# Sequence variants of a nanobody against a winged helix-turn-helix protein

The target is a winged helix-turn-helix domain-containing protein from Nitrospirota.

Target sequence: MKPRVSWDTLVRGNSEGRAMVDEQTIEDRIIETVSRSPGCLIEELALECPGLTWNQVFLAVDRLSRTGQLLLSRKGPGVYAVRVAAP

Starting nanobody, numbered sequentially along the chain: QLQLQESGPGLVKPSETLSLTCTVSGGSISNDYYVWGWIRQPPGKGLEWIGHILSSGMALYNPSLENRVTISVDTSKNQFSLKLSSVTAADTAVYYCARTDEEGRSHGDFDVRGQGTLVTVSS

Folding the sequences together gives this model.
């Protein structure tokens, strides 16, 4: 079992920092992160997005997939790799 | 008034597959802001997350159960389901379906939960 730092950290500390620092949308942050690590798993993506909860990443990846901005590859039950869609 | 109701067999034999359905009424499962989940509570123990699913069918599972769990959604029936394969006595529990959202701060942050259904694994 891998430790997760995601949404517990967001509740306690990152809300304050998020409000003060960045106007970048959740979607923009995810696209930027995936662009640097094409084919990463959603679990890996969530660890690379400090300040976002697991649910925020999960829901945003779903939205980006439905708009065609991300492509998902199912690697197994509950395991998805993501990459930015080609133009 | 959103309501969640679990249904399925209350008795399952060891090594077989536990199968439950959650019927959502008073609201739509096709909602981009909600995450739909299954949790369970074995007798005398705390709540354990099983997994979450979105209306798109994208699912995330508890790593300790991931090879045995399948969660599915049927938006046309306003339902989502749980299949847990290769059950043993350790899978005896009260099973709940539940809803959470992107502002949920932990896996235990439900805003709506079903009444629960006991599933006993016994020969």
């Amino acid at each position: 079992m891998k430790p997760r730092v995601s949404w517990d950290t967001l509740v306690r500390g990152n809300s304050e920092g998020r409000a003060m620092v960045d106007e970048q949308t959740i979607e923009d942050r995810i696209i930027e992160t995936v662009s640097r690590s094409p084919g990463c798993l959603i679990e890996e993506l969530a660890l690379e997005c400090p300040g976002l909860t697991w649910n925020q990443v999960f829901l945003a990846v779903d939205r980006l997939s439905r708009t065609g901005q991300l492509l998902l590859s199912r690697k197994g039950p509950g395991v998805y790799a993501v990459r930015v869609a080609a133009p | 008034q959103l309501q969640l109701q679990e249904s399925g067999p209350g008795l399952v034999k060891p090594s077989e597959t536990l199968s439950l359905t959650c019927t959502v009424s008073g609201g739509s499962i096709s909602n981009d802001y909600y995450v739909w989940g299954w949790i369970r509570q074995p007798p005398g123990k705390g709540l354990e997350w099983i997994g979450h699913i979105l209306s798109s069918g994208m699912a995330l599972y508890n790593p300790s159960l991931e090879n045995r769990v399948t969660i599915s959604v049927d938006t046309s029936k306003n339902q989502f389901s749980l299949k847990l394969s290769s059950v043993t006595a350790a899978d005896t529990a009260v099973y709940y379906c539940a809803r959470t959202d992107e502002e949920g701060r932990s896996h235990g942050d439900f805003d709506v939960r079903g009444q629960g259904t006991l599933v006993t694994v016994s020969s």

All structures and binding outcomes here are computed predictions, not measurements.

1. Does Val35→Ala/Gly57→Phe in the binder damage binding to the target? It does; predicted binding suffers. In the starting design, our parent sequence, Val35 in CDR1 rests against target Phe58 and Leu59, while Gly57 in CDR2 grazes target Tyr80. The variant cannot be placed reliably on the target. Alanine may leave a hydrophobic gap, or phenylalanine may not fit where glycine sat.

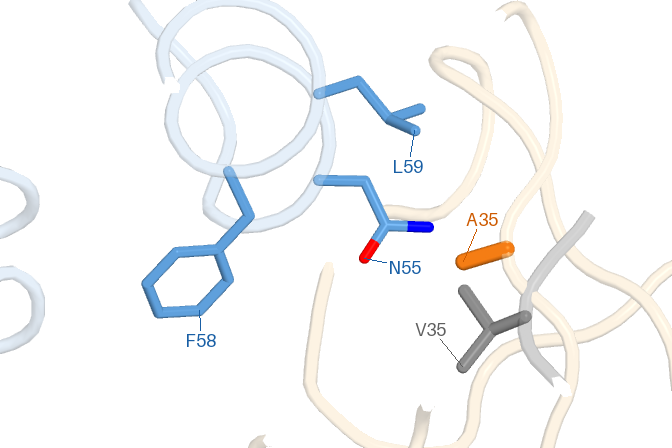
Val35→Ala near target Asn55, Phe58 and Leu59, with the old side chain gray, the new one orange and target residues blue. These views use one predicted model apiece and draw its polar contacts as dashes; the text counts only contacts that most of the models share.

2. Does the Leu54→Phe/Asp101→Glu variant lose or gain affinity relative to the parent sequence? It loses a great deal of predicted affinity. Binder Leu54 lies against Phe58, Leu59 and Asp62 on a target helix, and Asp101 in CDR3 has a backbone hydrogen bond with target Asn55. No convincing complex emerges after the swaps. Both preserve chemical character but add size, which suggests a fit with little room to spare.

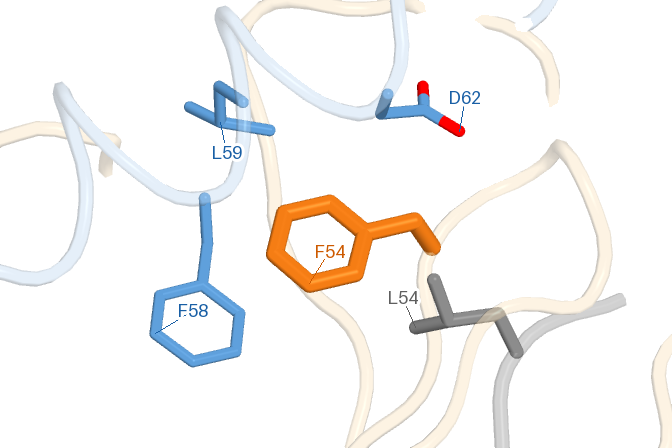
Leu54→Phe beside target Phe58, Leu59 and Asp62.

3. A colleague thinks Gly57→Ile/Ala59→Phe/Tyr61→Arg binds more poorly than the parent sequence; is that true? Yes, it is predicted to bind far more poorly, with no dependable pose. In the parent, binder Gly57 brushes target Tyr80, Ala59 makes a backbone hydrogen bond to it, and Tyr61 covers target Pro77 and Gly78. Added bulk and charge could unseat this stretch of CDR2.

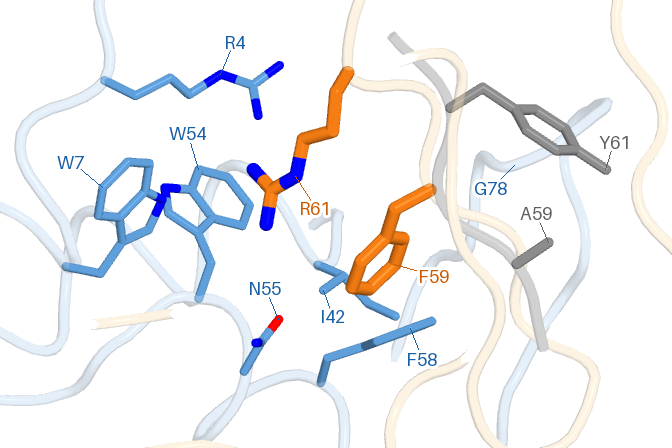
Tyr61→Arg and Ala59→Phe laid onto the parent's pose, with target Ile42, Trp54, Phe58 and Gly78.

4. If Leu60→Gly/Ser106→Tyr/His107→Pro were made, would binding suffer? No, predicted binding improves, and this variant becomes the parent sequence. Binder Leu60 pressed against target Trp54 and Phe58, whereas glycine only skims target Phe58 and Gly78. Pro107 now meets target Trp54, where histidine had no stable contact; position 106 has none before or after. The pose shifts, bringing binder His52 onto target Phe58, while binder Val35 leaves that ring and Met58 leaves target Ile42. Removing leucine may let the binder settle differently, though no swap is isolated.

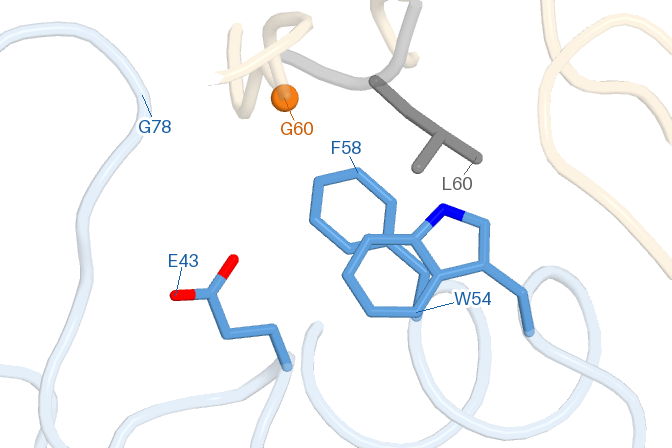
Leu60→Gly with target Glu43, Trp54, Phe58 and Gly78.

5. Does Thr100→Ser/Tyr106→Ser damage binding? It doesn't; modelled binding improves, and both swaps are carried forward. Binder Ser100 keeps threonine's hydrogen bond to target Asn55, so that bond does not need the methyl group. Position 106, serine once more, now nestles against target Val11, where tyrosine found no lasting partner. Smaller side chains may suit CDR3 here, but either swap could be responsible.

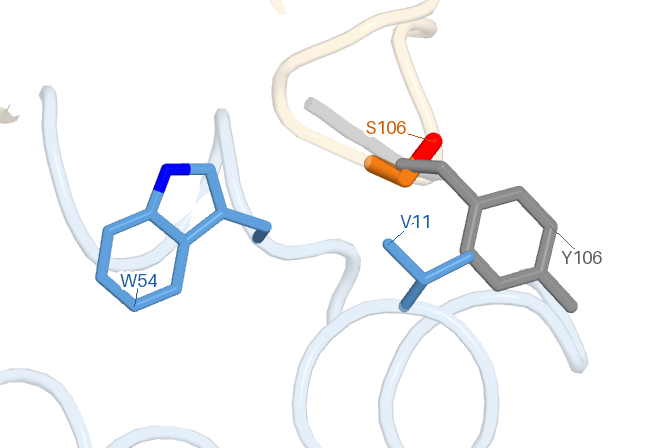
Tyr106→Ser with target Val11 and Trp54, the old binder laid onto the new pose.

6. Is affinity lost or gained with Met58→Val/Arg105→Gln? Predicted affinity falls sharply. In the parent, binder Met58 reaches target Phe58, Asp62 and Tyr80, and Arg105 shares a backbone-to-backbone hydrogen bond with target Trp54. The variant has no reliable pose. Short, branched valine probably cannot match methionine's reach, although glutamine might also disturb CDR3.

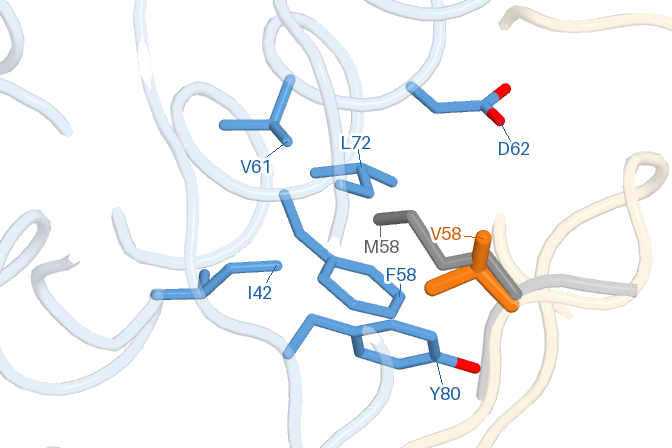
Met58→Val laid onto the parent's pose, among target Ile42, Phe58, Val61, Asp62, Leu72 and Tyr80.

7. Is it true that Tyr33→Asp/Gly104→Ser binds more poorly than the parent sequence? No, it is predicted to bind more strongly, and it becomes the new parent. Binder Tyr33 leaned on target Arg63, while aspartate only brushes target Leu59. Gly104's backbone hydrogen bond to target Thr53 gives way to serine's faint contact with Thr53 and Asn55. Those losses do not explain the gain, which may arise elsewhere: binder His52 now hydrogen-bonds to target Trp54, and Met58 reaches target Val61. Against that, binder Asp32 nears the like-charged target Asp62, and Glu102 loses its backbone bond to target Thr53.

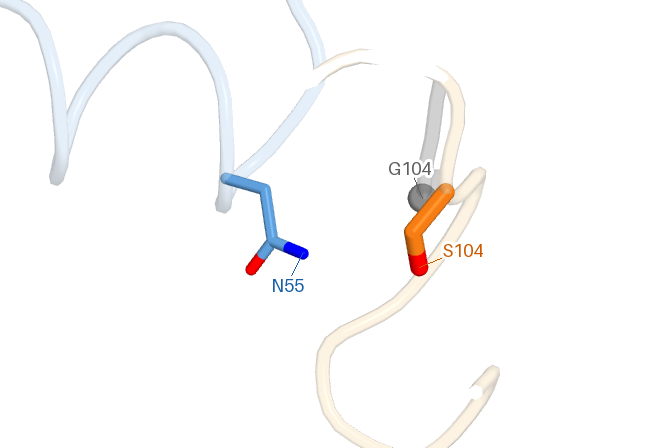
Gly104→Ser beside target Asn55.

8. Would binding suffer if we made Leu54→Arg/Gly57→Arg/Arg105→Leu? Yes, predicted binding suffers badly, and the binder's placement becomes uncertain. Binder Gly57 and Arg105 have only glancing contacts in the parent, but Leu54 sits on target Phe58, Leu59 and Asp62. Arginine might seem a partner for that aspartate, yet burying its charge beside two hydrophobic residues is probably costly.

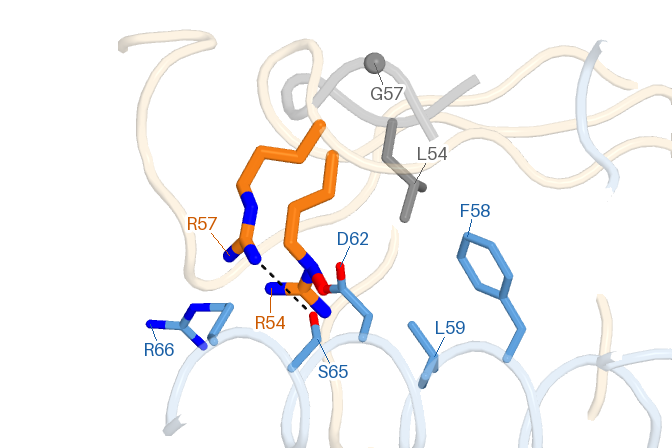
Leu54→Arg and Gly57→Arg with target Phe58, Leu59, Asp62, Ser65 and Arg66.

9. Does Ser56→Asp/Ser106→Ile/Pro107→Ala harm binding? It does; computed binding is far weaker, with no trustworthy pose. Binder Ser56 hydrogen-bonds to target Asp62, so aspartate would plausibly trade a bond for repulsion. Alanine also removes the proline ring that lies against target Trp7 and Trp54, while isoleucine adds bulk where Ser106 just reaches target Val11. Any of these could contribute.

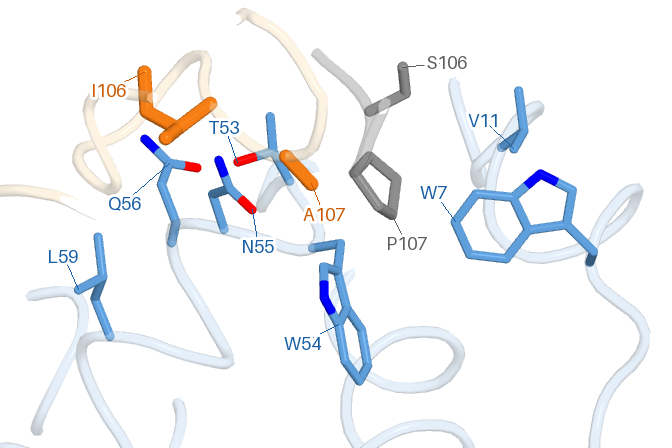
Pro107→Ala and Ser106→Ile laid onto the parent's pose, with target Trp7, Val11 and Trp54.

10. Does the Met58→Lys/Arg105→Glu variant lose or gain affinity? It is predicted to lose heavily and finds no clear pose. Binder Met58 by now occupies a largely hydrophobic pocket of target Ile42, Phe58, Val61, Asp62, Leu72 and Tyr80, whereas Arg105 merely skims target Val11 and Thr53. Lysine has the length for that pocket, but its charge is probably unwelcome. The charge reversal at 105 may add to the loss.

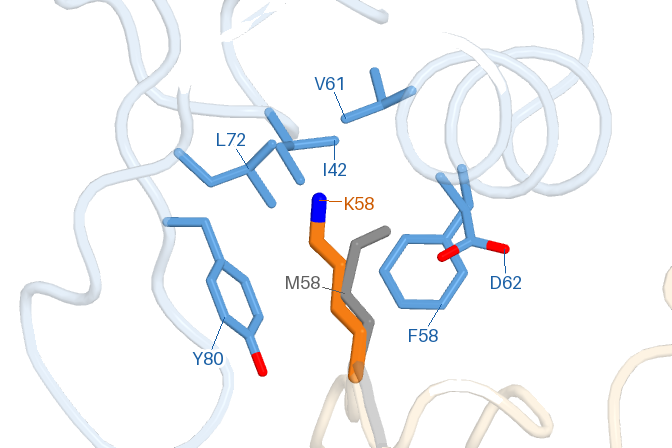
Met58→Lys laid onto the parent's pose, among target Ile42, Phe58, Val61, Asp62, Leu72 and Tyr80.

11. Suppose a colleague expects Ala59→Thr/Glu102→Pro to bind more poorly than the parent sequence; would you agree? The prediction does, by a wide margin. Binder Thr59 keeps the backbone bond to target Tyr80. Proline, however, gives up Glu102's salt bridge with target Arg63 and its packing against Gln56 and Leu59, making a backbone bond to Thr53 instead. Those losses are a likely cause, and a new contact between binder Val35 and target Asn55 does not compensate.

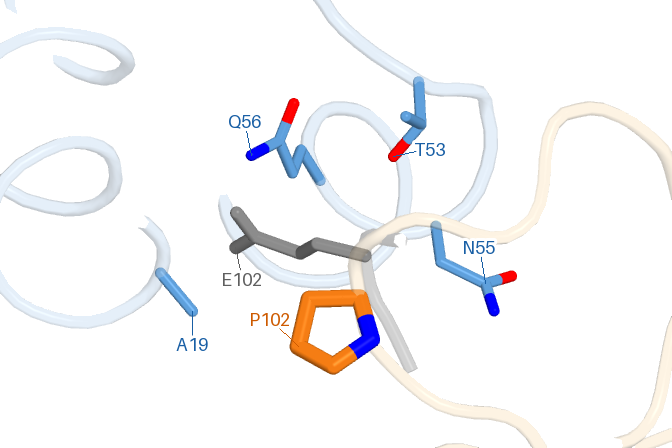
Glu102→Pro with target Thr53, Asn55 and Gln56, the old binder laid onto the new pose.

12. If Gly60→Leu/Tyr61→His were made, would binding suffer? Yes, modelled binding suffers greatly. Histidine retains tyrosine's contacts with target Pro77 and Gly78, and leucine, where glycine made little contact, engages target Ile42, Trp54, Phe58 and Tyr80. But binder His52 loses its hydrogen bond to target Trp54, and Met58 loses target Leu72. Leucine seems to win its contacts at its neighbours' expense.

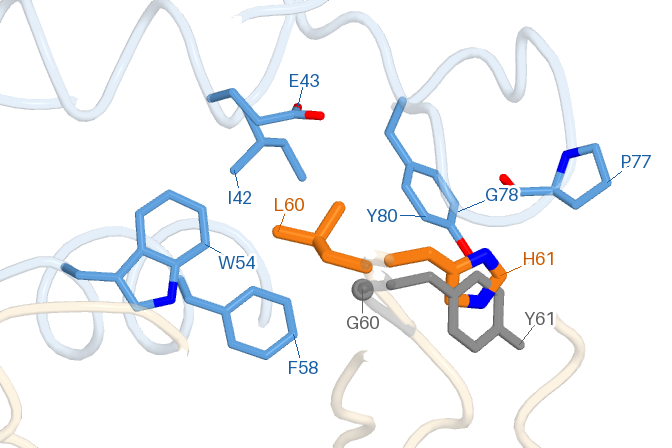
Gly60→Leu and Tyr61→His with target Ile42, Trp54, Phe58, Pro77, Gly78 and Tyr80.

13. Does Val35→Ala/Gly60→Leu damage binding? It does; predicted binding drops steeply. Binder position 35 exchanges target Leu59 for Phe58, and Leu60 again meets target Ile42, Trp54, Phe58 and Tyr80. Once more binder His52 loses its hydrogen bond, while Met58 withdraws from target Val61 and Leu72. The repetition casts suspicion on leucine, although it is not tested alone.

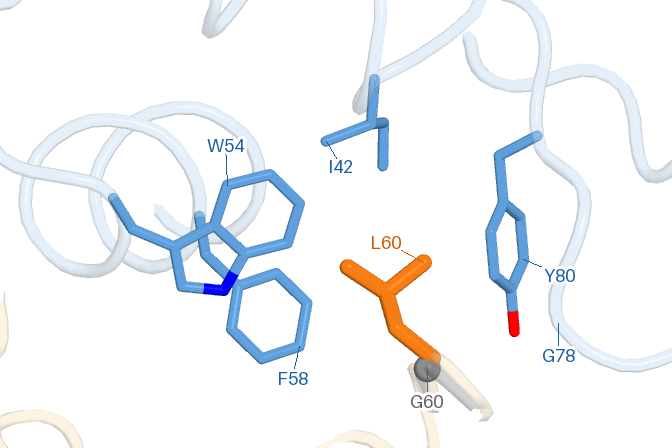
Gly60→Leu among target Ile42, Trp54, Phe58, Gly78 and Tyr80.

14. Which way does affinity move with Tyr61→Leu/Arg105→Ser? The variant loses predicted affinity. Binder Leu61 still covers target Pro77 and Gly78, and Ser105 lightly touches target Asn14, Ser15 and Thr53, where arginine grazed Val11 and Thr53. The contacts offer little explanation; perhaps a flat aromatic ring suits the proline-glycine loop better than a branched chain.

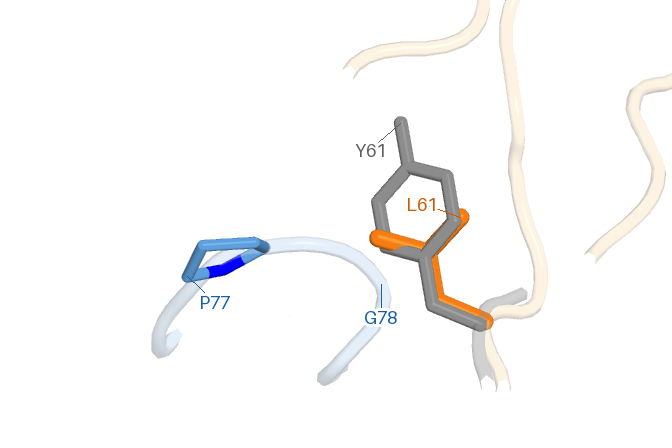
Tyr61→Leu beside target Pro77 and Gly78.

15. Is it fair to expect poorer binding from Asp101→His/Arg105→Phe than from the parent sequence? Yes, computed binding is weaker. Binder His101 preserves the backbone bond to target Asn55, Phe105 lies more fully against target Thr53 than arginine did, and Glu102 gains backbone bonds to target Thr53 and Gln56. These contacts do not account for the decline.

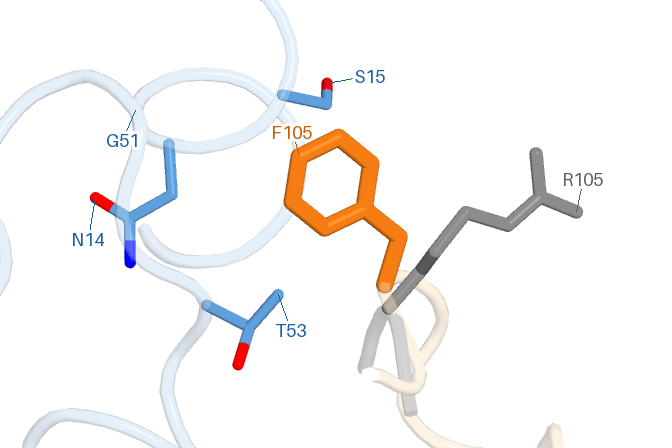
Arg105→Phe with target Asn14, Ser15, Gly51 and Thr53.

16. Would binding suffer with Val35→Thr/Ser104→Gly? No, it is predicted to hold about steady, and the parent sequence stays. Threonine, similar to valine in shape, keeps the contact with target Leu59. Glycine replaces serine's light contacts with a backbone bond to target Thr53. This hints that Ser104 is dispensable, unless the two swaps offset each other.

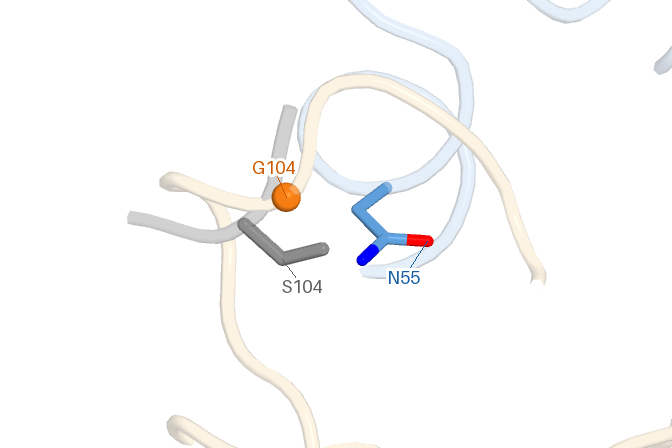
Ser104→Gly beside target Asn55.

17. Does Val35→Tyr/Ser104→Gln damage binding? It does; predicted binding is much weaker. Where valine met only target Leu59, tyrosine contacts Asn55, Phe58 and Leu59 and hydrogen-bonds to the target backbone. Gln104 turns serine's faint contact with target Asn55 into a backbone bond. Yet binder His52 loses its packing against target Trp54 and Phe58, suggesting that the added bulk displaces it.

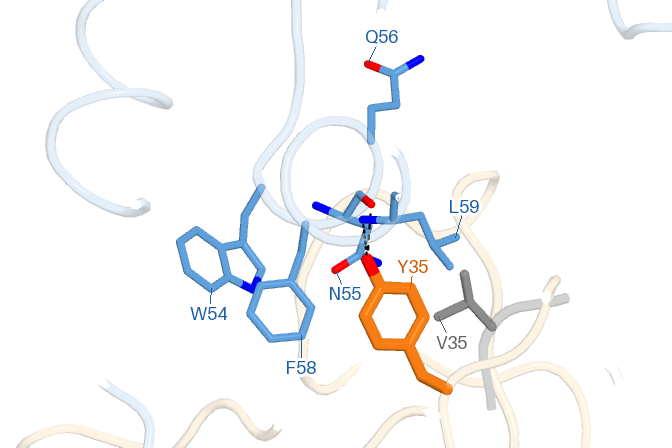
Val35→Tyr with target Trp54, Asn55, Gln56, Phe58 and Leu59.

The best design overall is variant 7, which is predicted to bind far better than the start, with a confidently modelled interface. It differs from the start by Tyr33→Asp/Leu60→Gly/Thr100→Ser/Gly104→Ser/His107→Pro.

Its sequence: QLQLQESGPGLVKPSETLSLTCTVSGGSISNDDYVWGWIRQPPGKGLEWIGHILSSGMAGYNPSLENRVTISVDTSKNQFSLKLSSVTAADTAVYYCARSDEESRSPGDFDVRGQGTLVTVSS

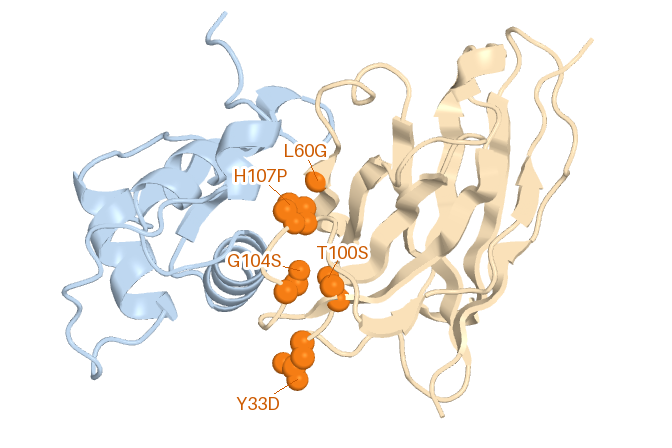
The final complex, target pale blue and binder pale orange, with side chains that differ from the start as orange spheres.

What, then, does this target want? Because the swaps come in groups, the preferences are inferences. The predictions favor uncharged, well-fitted side chains around target Trp54, Phe58 and Leu59: leucine at binder position 54, a long, flexible methionine at 58, and something valine-sized at 35. They favor glycine at 60, apparently leaving binder His52 free to engage both aromatic rings. Binder Pro107 rests on target Trp54 and Trp7, framework Trp49 and Pro63 also meet Trp7, and Tyr61 covers the target's Pro77 loop.

Around this core, the predictions favor small hydroxyl side chains at binder 56 and 100, for target Asp62 and Asn55, and backbone bonds from binder 59 and 101 to target Tyr80 and Asn55. Acidic binder residues Asp32, Glu66 and Glu102 pair with target Arg66, Arg4 and Arg63, respectively.

The predictions disfavor variants with positive charge at binder 54 or 58, an acid at 56, proline at 102, or extra bulk at 35, 54, 57 or 60. They also disfavor added contacts that come at the cost of those made by binder His52 and Met58.